# Nanobody substitutions against a carrier domain-containing protein

The target is a carrier domain-containing protein from Candidatus Paceibacterota.

Target sequence: MTAAAAILAQVSNTIAEITGNDIEEVVAEALFEDDLGMSELELEKVIRTLNKKLGINLQLETVLSEGIEDVGALAQMVAEETELG

Starting nanobody, numbered sequentially along the chain: QVQLQESGGGLVQAGGSLRLSCAASGRTDSILMMGWFRKAPGKEREFVAAIDWDFDYTYYADSVKGRFAFSRDNAKNTVYLQMNSLKPEDTAVYYCVAYALRPGPSGRNVLSEYWGQGTQVTVSS

Predicted structure:
Amino acid sequence: MTAAAAILAQVSNTIAEITGNDIEEVVAEALFEDDLGMSELELEKVIRTLNKKLGINLQLETVLSEGIEDVGALAQMVAEETELG
Amino acid sequence: QVQLQESGGGLVQAGGSLRLSCAASGRTDSILMMGWFRKAPGKEREFVAAIDWDFDYTYYADSVKGRFAFSRDNAKNTVYLQMNSLKPEDTAVYYCVAYALRPGPSGRNVLSEYWGQGTQVTVSS
């Protein structure tokens, strides 16, 4: 498992925990609204949880303005906020 | 830093069971995931299993699904790999790995890998 794969796992696990979706459904291509039924409130809670867990400071406003709509895109944004060693 | 100590390896007959342990020490509050890899002679290191530190989601390589079970004792910062229905092809050195955050020189967190020394598992036919 690479560090990038570990970041994707952190994002996927957090989404599954907050939304109640089965982890098998929370794949990189899954769309927040259409595939996972995720509300904006749930997305905000995911972002807050990831910030605390990873020591980063993503803003919901930035995620929305950048057009981030799927699990993989969020994971890429999170990875950009975290240095991979 | 995170230090890892594996134990529980040994020699076992095919069809038998072993339980590996990995004790983590040091900055264990920075751990995001723990995992097991294995290395057989002449083969590349192979992913075996991983566990998410906060939510306990587990991941398995296809070759071990249904036979191996990953678990954790939160009170002791220790993870376990229960290996059942062992086959000769499971023979390898098994390594514990931790994926953990550390402060980087840029001021950003760095996600780093920390590895144990390994424990030998030998499955005889």
């Amino acid at each position: 498992m690479t560090a990038a794969a570990a970041i994707l796992a952190q994002v996927s696990n957090t989404i599954a925990e907050i939304t109640g979706n089965d982890i098998e459904e929370v794949v990189a291509e899954a769309l927040f609204e259409d595939d996972l039924g995720m509300s904006e409130l749930e997305l905000e809670k995911v972002i807050r949880t990831l910030n605390k867990k990873l020591g980063i400071n993503l803003q919901l406003e930035t995620v929305l303005s950048e057009g981030i709509e799927d699990v993989g895109a969020l994971a890429q944004m999170v990875a950009e906020e975290t240095e991979l060693g | 830093q995170v230090q890892l100590q594996e134990s529980g390896g040994g020699l076992v007959q095919a069809g038998g069971s072993l339980r590996l342990s990995c004790a983590a020490s040091g900055r264990t509050d920075s751990i995001l995931m723990m995992g097991w890899f294995r290395k057989a002679p002449g083969k590349e290191r192979e992913f075996v299993a991983a566990i998410d530190w906060d939510f306990d989601y587990t991941y398995y390589a296809d070759s071990v699904k249904g036979r191996f079970a990953f678990s954790r004792d939160n009170a002791k910062n220790t993870v376990y790999l229960q290996m059942n229905s062992l086959k000769p092809e499971d023979t390898a050195v098994y390594y514990c790995v931790a994926y953990a955050l550390r402060p980087g020189p840029s001021g950003r967190n760095v996600l780093s890998e920390y590895w144990g020394q390994g424990t030998q598992v030998t499955v005889s036919s």

Every structure and change in binding described here is computed, not measured.

## Round 1: V110T/L111V

Should V110T/L111V be avoided? Not necessarily; it is predicted to be neutral. In CDR3, threonine 110 keeps valine's contact with target E83 and adds hydrogen bonds to the backbone of E83 and G85. The shorter V111 still rests against target A3 and I7 but loses leucine's backbone bonds to E83 and G85. Gain and loss may cancel, and the starting design remains the incumbent.

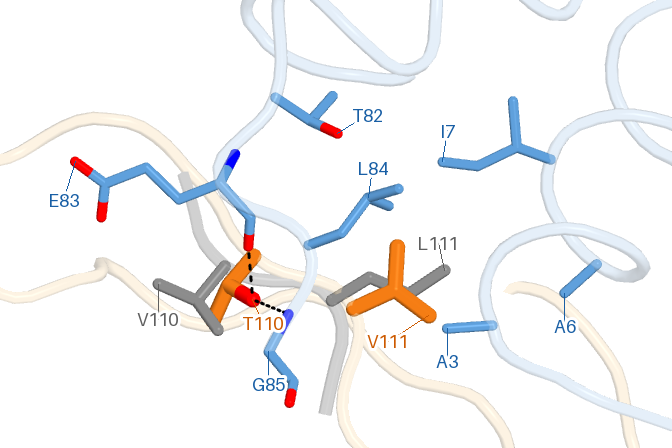
V110T/L111V near target A3, I7, E83 and G85, with old side chains gray, new ones orange and target residues blue. Only one of the repeated predictions is pictured each time, with dashes for its possible hydrogen bonds; the discussion ignores those that don't recur across predictions.

## Round 2: L101V

Is the L101V variant worse at binding than the incumbent? No, they are predicted to be comparable. Either side chain at this CDR3 position meets target L54, so the smaller valine seems sufficient for that hydrophobic contact. The substitution is not kept.

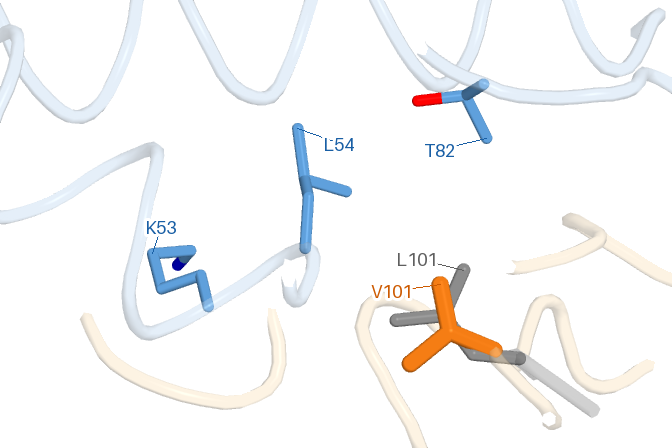
L101V with target K53, L54 and T82.

## Round 3: M33S/L111T

Is M33S/L111T an upgrade over the incumbent? No, it is a large predicted downgrade. In the incumbent, M33 of CDR1 lies against target M1, A6 and A9, while binder L111 covers A3 and I7. Small hydroxyl-bearing side chains probably serve these nonpolar surfaces poorly, but the variant yields no reliable bound structure, and neither substitution can be singled out.

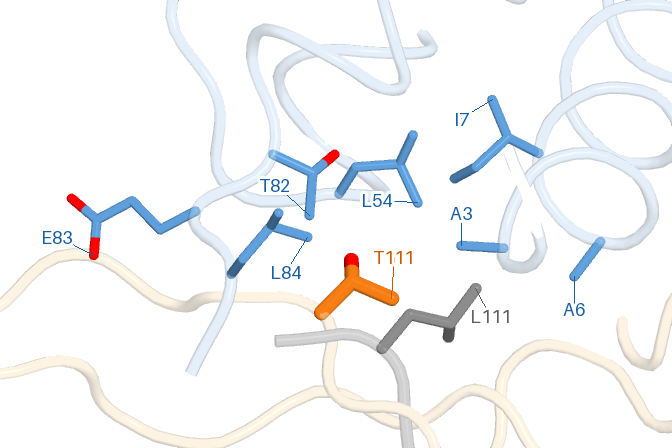
L111T with target A3, A6, I7 and E83.

## Round 4: M33K/N109G

Is M33K/N109G a better binder, a worse one or equivalent? Much worse, by prediction, and it cannot be placed on the target with confidence. Lysine brings a charge where binder M33 meets nonpolar residues. Glycine removes the CDR3 asparagine side chain that hydrogen-bonds to the backbone of target L54, and may loosen the loop. Either could be responsible.

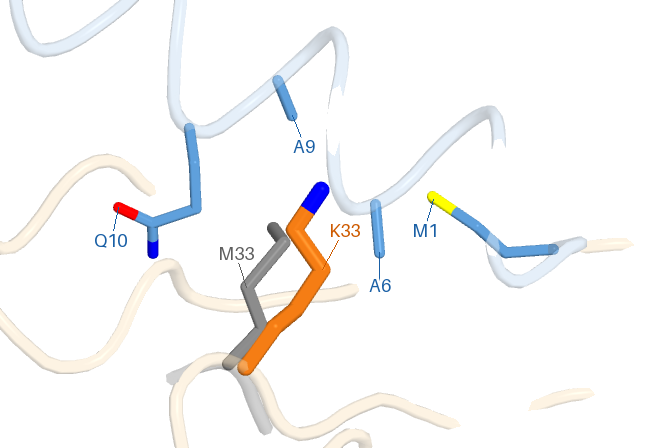
M33K with target M1, A6, A9 and Q10.

## Round 5: F55P

How is predicted binding affected by F55P? It isn't, really. In CDR2, phenylalanine lies against target N13, T14 and E17, and proline keeps N13 and E17. Binder D52 and D54 lose their salt bridges to target K53, although D54 gains a backbone hydrogen bond to it. Neither the aromatic ring nor those salt bridges appear essential here. The incumbent stays.

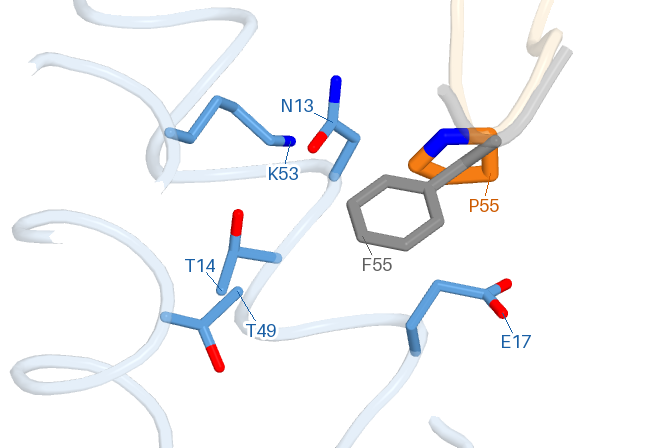
F55P with target N13, T14, E17 and K53.

## Round 6: Y99W/L111N

Should Y99W/L111N be avoided? Yes, predicted binding drops sharply, and no dependable pose emerges. Y99 in CDR3 touches target M1 and hydrogen-bonds to its backbone, whereas tryptophan is bulkier and lacks the hydroxyl. Asparagine 111 offers a polar amide to the nonpolar target residues A3 and I7. Both are plausible liabilities, and this round cannot separate them.

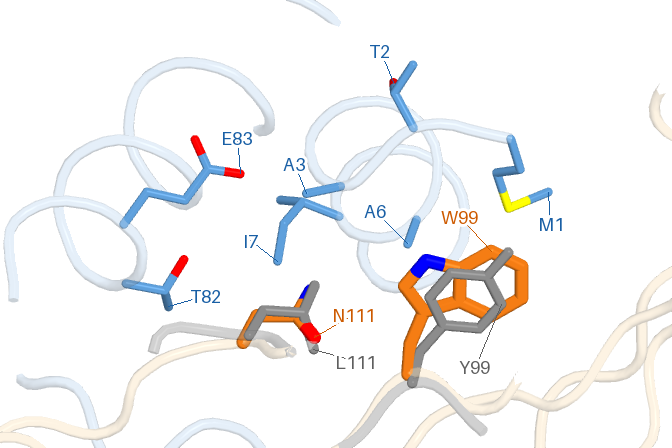
Y99W/L111N with target M1, A3, A6 and I7.

## Round 7: L101F

Is the L101F variant worse at binding than the incumbent? Yes, it is predicted to be worse. Phenylalanine meets target L54 just as leucine does, finding no new partner. Elsewhere, binder L32 gains a backbone hydrogen bond to target Q10, while binder Y57 loses its bond to the backbone of target E17. The larger ring may shift the binder unfavorably.

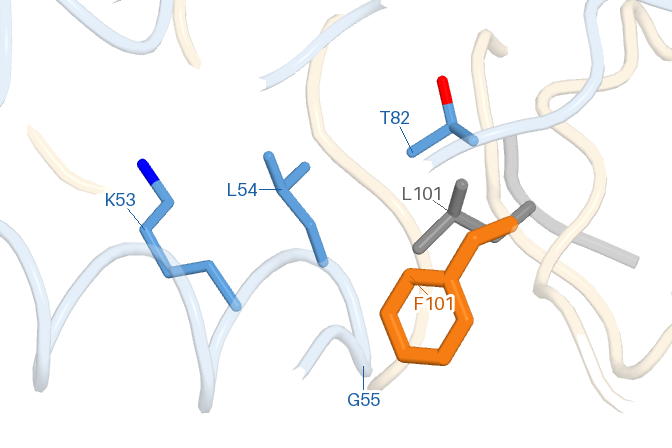
L101F with target K53, L54 and G55.

## Round 8: L101V/L111V

Is L101V/L111V an upgrade over the incumbent? Yes, it is a predicted upgrade and becomes the new incumbent. V101 keeps the contact with target L54, and V111 keeps A3 and I7 while giving up backbone bonds to E83 and G85. New hydrogen bonds join binder R108 and N109 to the backbone of target T82 and G55, respectively, and the backbone of binder L32 to target Q10.

L101V is neutral alone, as is L111V alongside V110T, so the benefit may lie in the combination. Two compact side chains could let CDR3 settle more comfortably.

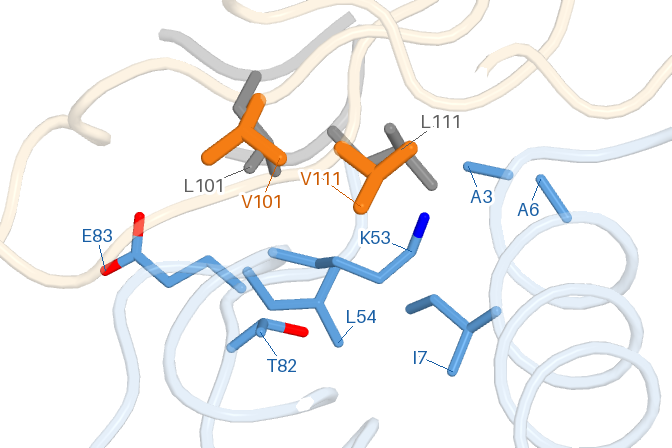
L101V/L111V with target A3, I7, L54 and T82.

## Round 9: V110T

Does V110T make a better, worse or equivalent binder? A better one, by prediction, and it is carried forward. Valine 110 leans on target E83 and L84, while threonine only grazes T82, E83 and L84, so the contacts do not explain the gain. A hydroxyl may suit the target's polar tail. In round 1, with leucine still at 101, the same two residues at 110 and 111 bring no gain, suggesting that context matters.

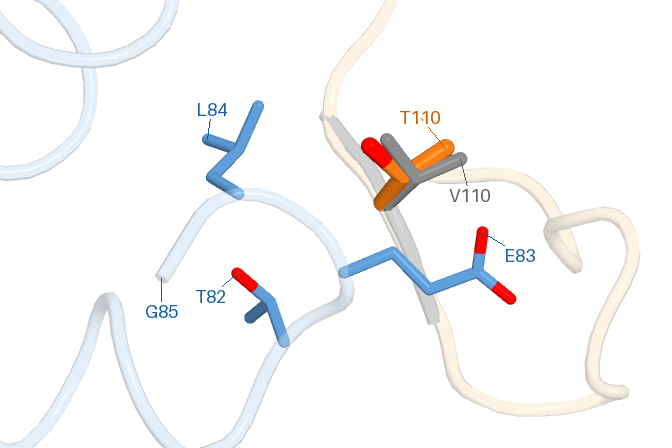
V110T with target T82, E83, L84 and G85.

## Round 10: Y59E

How is predicted binding affected by Y59E? Positively, and the substitution joins the incumbent. The CDR2 tyrosine hydrogen-bonds to target N13, whereas glutamate gives that up and just brushes target M1. The bond is evidently dispensable, but the contacts offer no clear reason for the improvement.

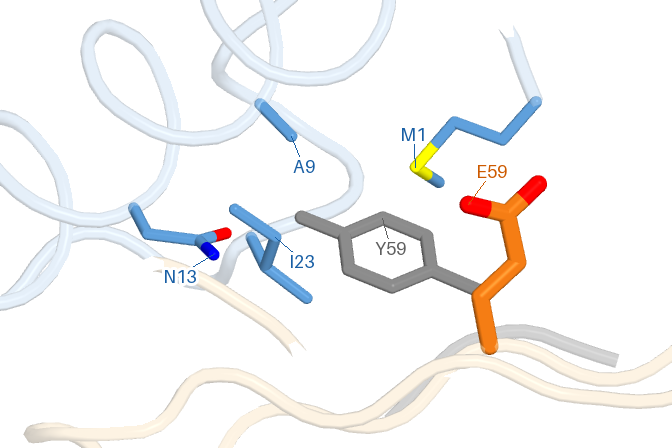
Y59E with target M1, A9, N13 and I23.

## Round 11: L32T

Should L32T be avoided? Yes, predicted binding falls steeply. L32 in CDR1 spans two target helices, touching Q10 on one and K53 and L54 on the other. Threonine retains only a hydrogen bond to Q10, and binder D52 loses its own bond to that residue. Leucine's hydrophobic reach seems necessary to bridge the helices.

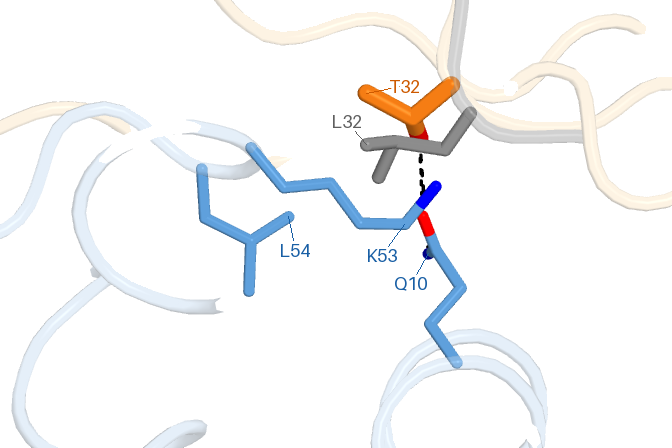
L32T with target Q10, K53 and L54.

## Round 12: D54N/V101P

Is the D54N/V101P variant worse at binding than the incumbent? Yes, far worse in the prediction, with no trustworthy pose. Asparagine removes the charge that lets binder D54 in CDR2 pair with target K53. Proline replaces the valine touching target L54 and constrains the CDR3 backbone. Round 5 tolerates losing that salt bridge, which casts some suspicion on proline, but neither substitution is tested alone.

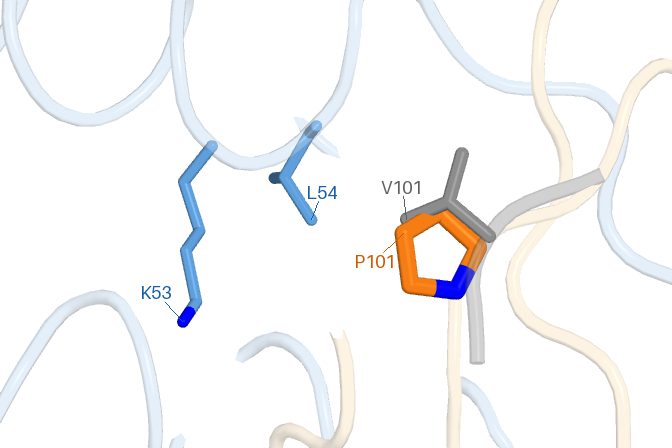
V101P with target K53 and L54.

## Round 13: V111F

Is V111F an upgrade over the incumbent? No, it is a large predicted downgrade. Phenylalanine adds target A6 to valine's contacts with A3 and I7, and restores the backbone bonds to E83 and G85. However, binder M33 loses target A6, binder A50 loses target M1, and binder S106 loses a backbone bond to target E83. The ring may crowd the site, gaining contacts at its neighbors' expense.

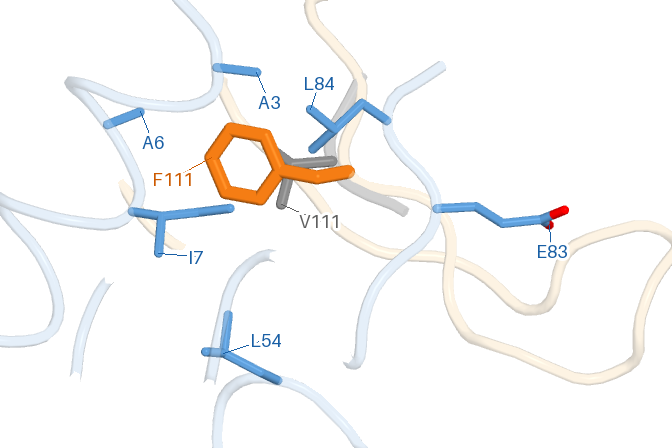
V111F with target A3, A6, I7 and E83.

## Round 14: Y99Q

Is Y99Q a better binder, a worse one or equivalent? It is predicted to be much worse. Glutamine still touches target M1 and A6 but lacks tyrosine's hydrogen bond to the M1 backbone. Binder M33 also loses M1, and binder L32 loses some of its hold on target Q10 and K53. The rigid ring and its hydroxyl probably secure the target's N-terminus in a way a flexible amide cannot.

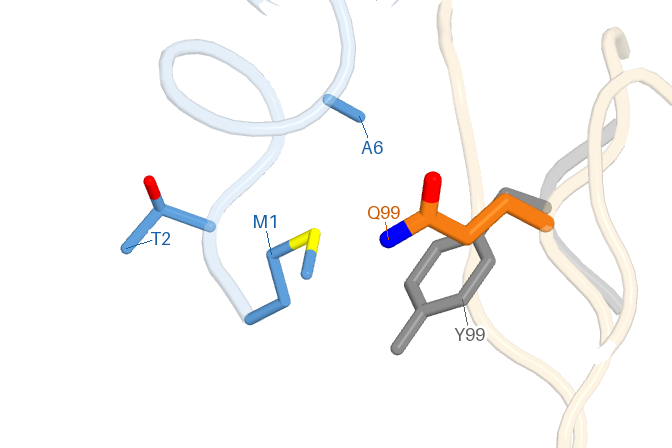
Y99Q with target M1, T2 and A6.

## Round 15: Y57H

How is predicted binding affected by Y57H? Very negatively. Y57 in CDR2 lies across target N13, A16, E17 and I23 and hydrogen-bonds to both the side chain and backbone of E17. Histidine keeps only the N13 contact. Its smaller ring apparently cannot cover the patch or reach as far as tyrosine's hydroxyl.

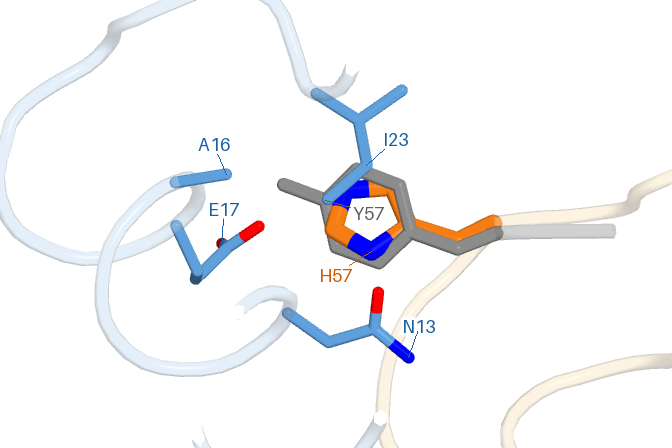
Y57H with target N13, A16, E17 and I23.

## Round 16: V101L/N109W

Should V101L/N109W be avoided? Yes, predicted binding drops. The restored leucine meets target L54 as valine does. Tryptophan 109 rests on target G55 and keeps the backbone bond with E83, but loses asparagine's hydrogen bonds to the backbone of L54 and G55. That loss is a plausible cause, though the reversal at 101 may contribute.

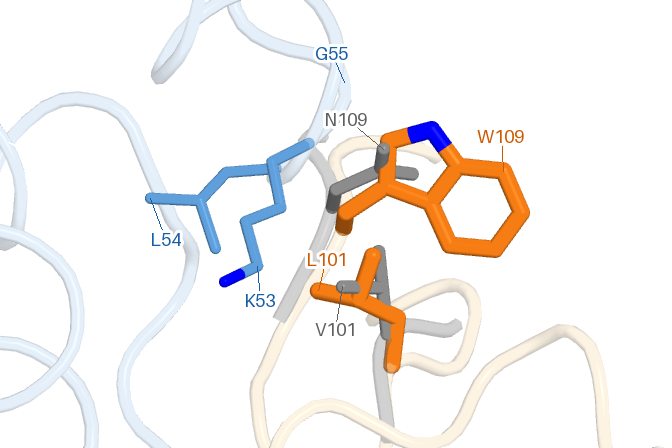
V101L/N109W with target K53, L54 and G55.

## Round 17: D52N

Is the D52N variant worse at binding than the incumbent? Yes, it is predicted to be worse. This CDR2 aspartate hydrogen-bonds to target Q10 and N13, and asparagine keeps only the bond to N13. Binder L32 also loses its backbone bond to Q10. A carboxylate, with both oxygens able to accept hydrogen bonds, probably suits the two target amides better.

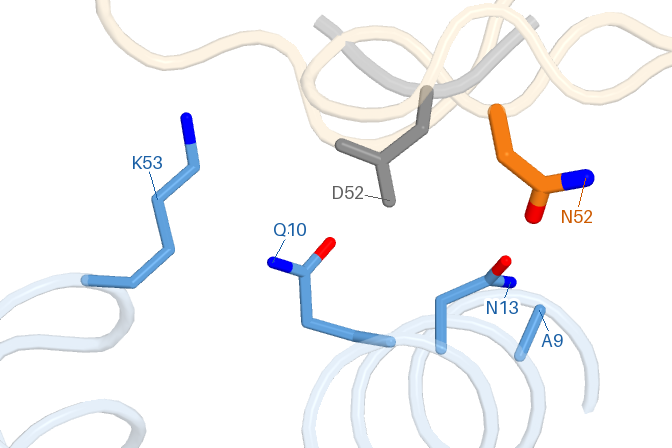
D52N with target A9, Q10, N13 and K53.

## Round 18: N109F

Is N109F an upgrade over the incumbent? No, it is a predicted downgrade. Like tryptophan, phenylalanine lies against target G55 and preserves the backbone bond with E83, while forfeiting the hydrogen bonds to L54 and G55. With nothing else substituted, this suggests that the exposed backbone at the end of that target helix prefers a polar partner.

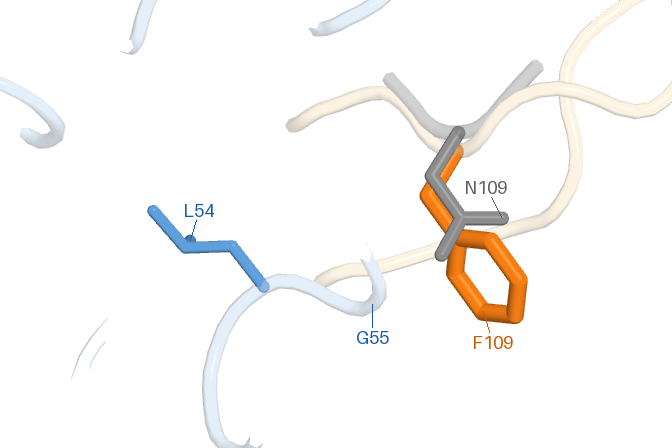
N109F with target L54 and G55.

## Round 19: Y57L/N109H

Does Y57L/N109H make a better, worse or equivalent binder? A far worse one, by prediction. Histidine 109 preserves asparagine's hydrogen bonds to the backbone of target L54 and G55. Leucine 57 touches only target N13, abandoning A16, I23 and all contact with E17. The resemblance to Y57H points toward position 57, although histidine 109 is never tested alone.

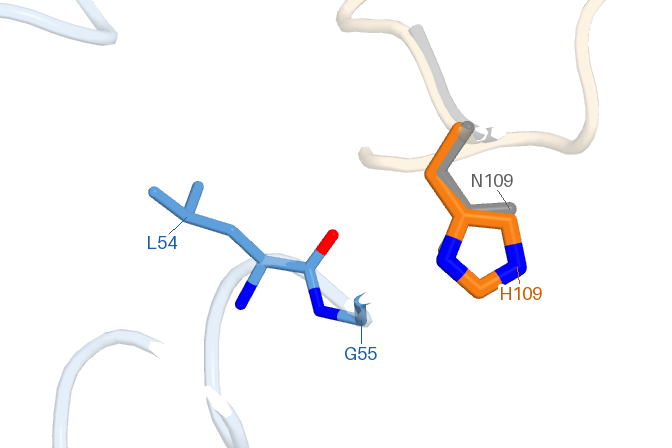
N109H with target L54 and G55.

## The resulting design

The best design is the incumbent from round 10, carrying Y59E/L101V/V110T/L111V. It is predicted to bind far better than the start, with a confidently modelled interface in which binder T110 touches target E83 and hydrogen-bonds to its backbone.

Final sequence: QVQLQESGGGLVQAGGSLRLSCAASGRTDSILMMGWFRKAPGKEREFVAAIDWDFDYTEYADSVKGRFAFSRDNAKNTVYLQMNSLKPEDTAVYYCVAYAVRPGPSGRNTVSEYWGQGTQVTVSS

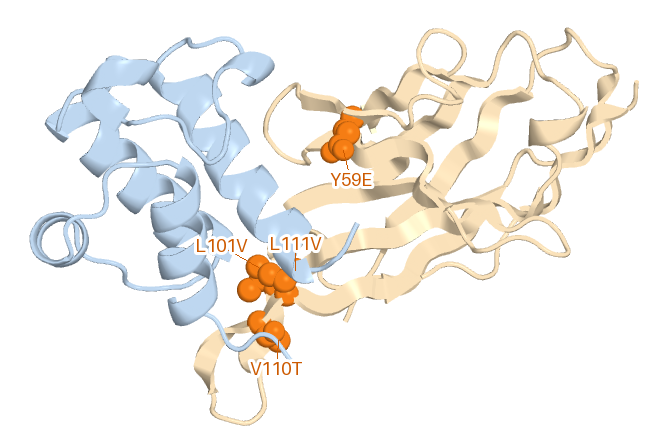
The whole final complex, with the target pale blue, the binder pale orange and the side chains that differ from the start as orange spheres.

## What does this target want from a binder?

The predictions favor hydrophobic cover for the target's N-terminal helix and nearby L54. Binder L32 bridges target Q10, K53 and L54, while binder M33 covers M1, A6 and A9, though M33 is only ever replaced as part of a pair. Positions 101 and 111 do best together as compact valines, facing target L54 and A3/I7, respectively.

They also favor well-placed polar groups. Tyrosines at binder 57 and 99 combine a broad ring with hydrogen bonds to target E17 and M1. Aspartate at 52 serves target Q10 and N13, and asparagine at 109 serves the backbone of target L54 and G55. Binder S106, R108 and T110 hold the target's C-terminal stretch. Threonine at 110 and glutamate at 59 help in the backgrounds tested, for unclear reasons, and position 55 tolerates proline.

The predictions disfavor phenylalanine at binder 101, 109 or 111, threonine at 32, asparagine at 52 and the tested replacements for Y57 and Y99. Extra bulk in CDR3 repeatedly fares poorly, even where it adds contacts.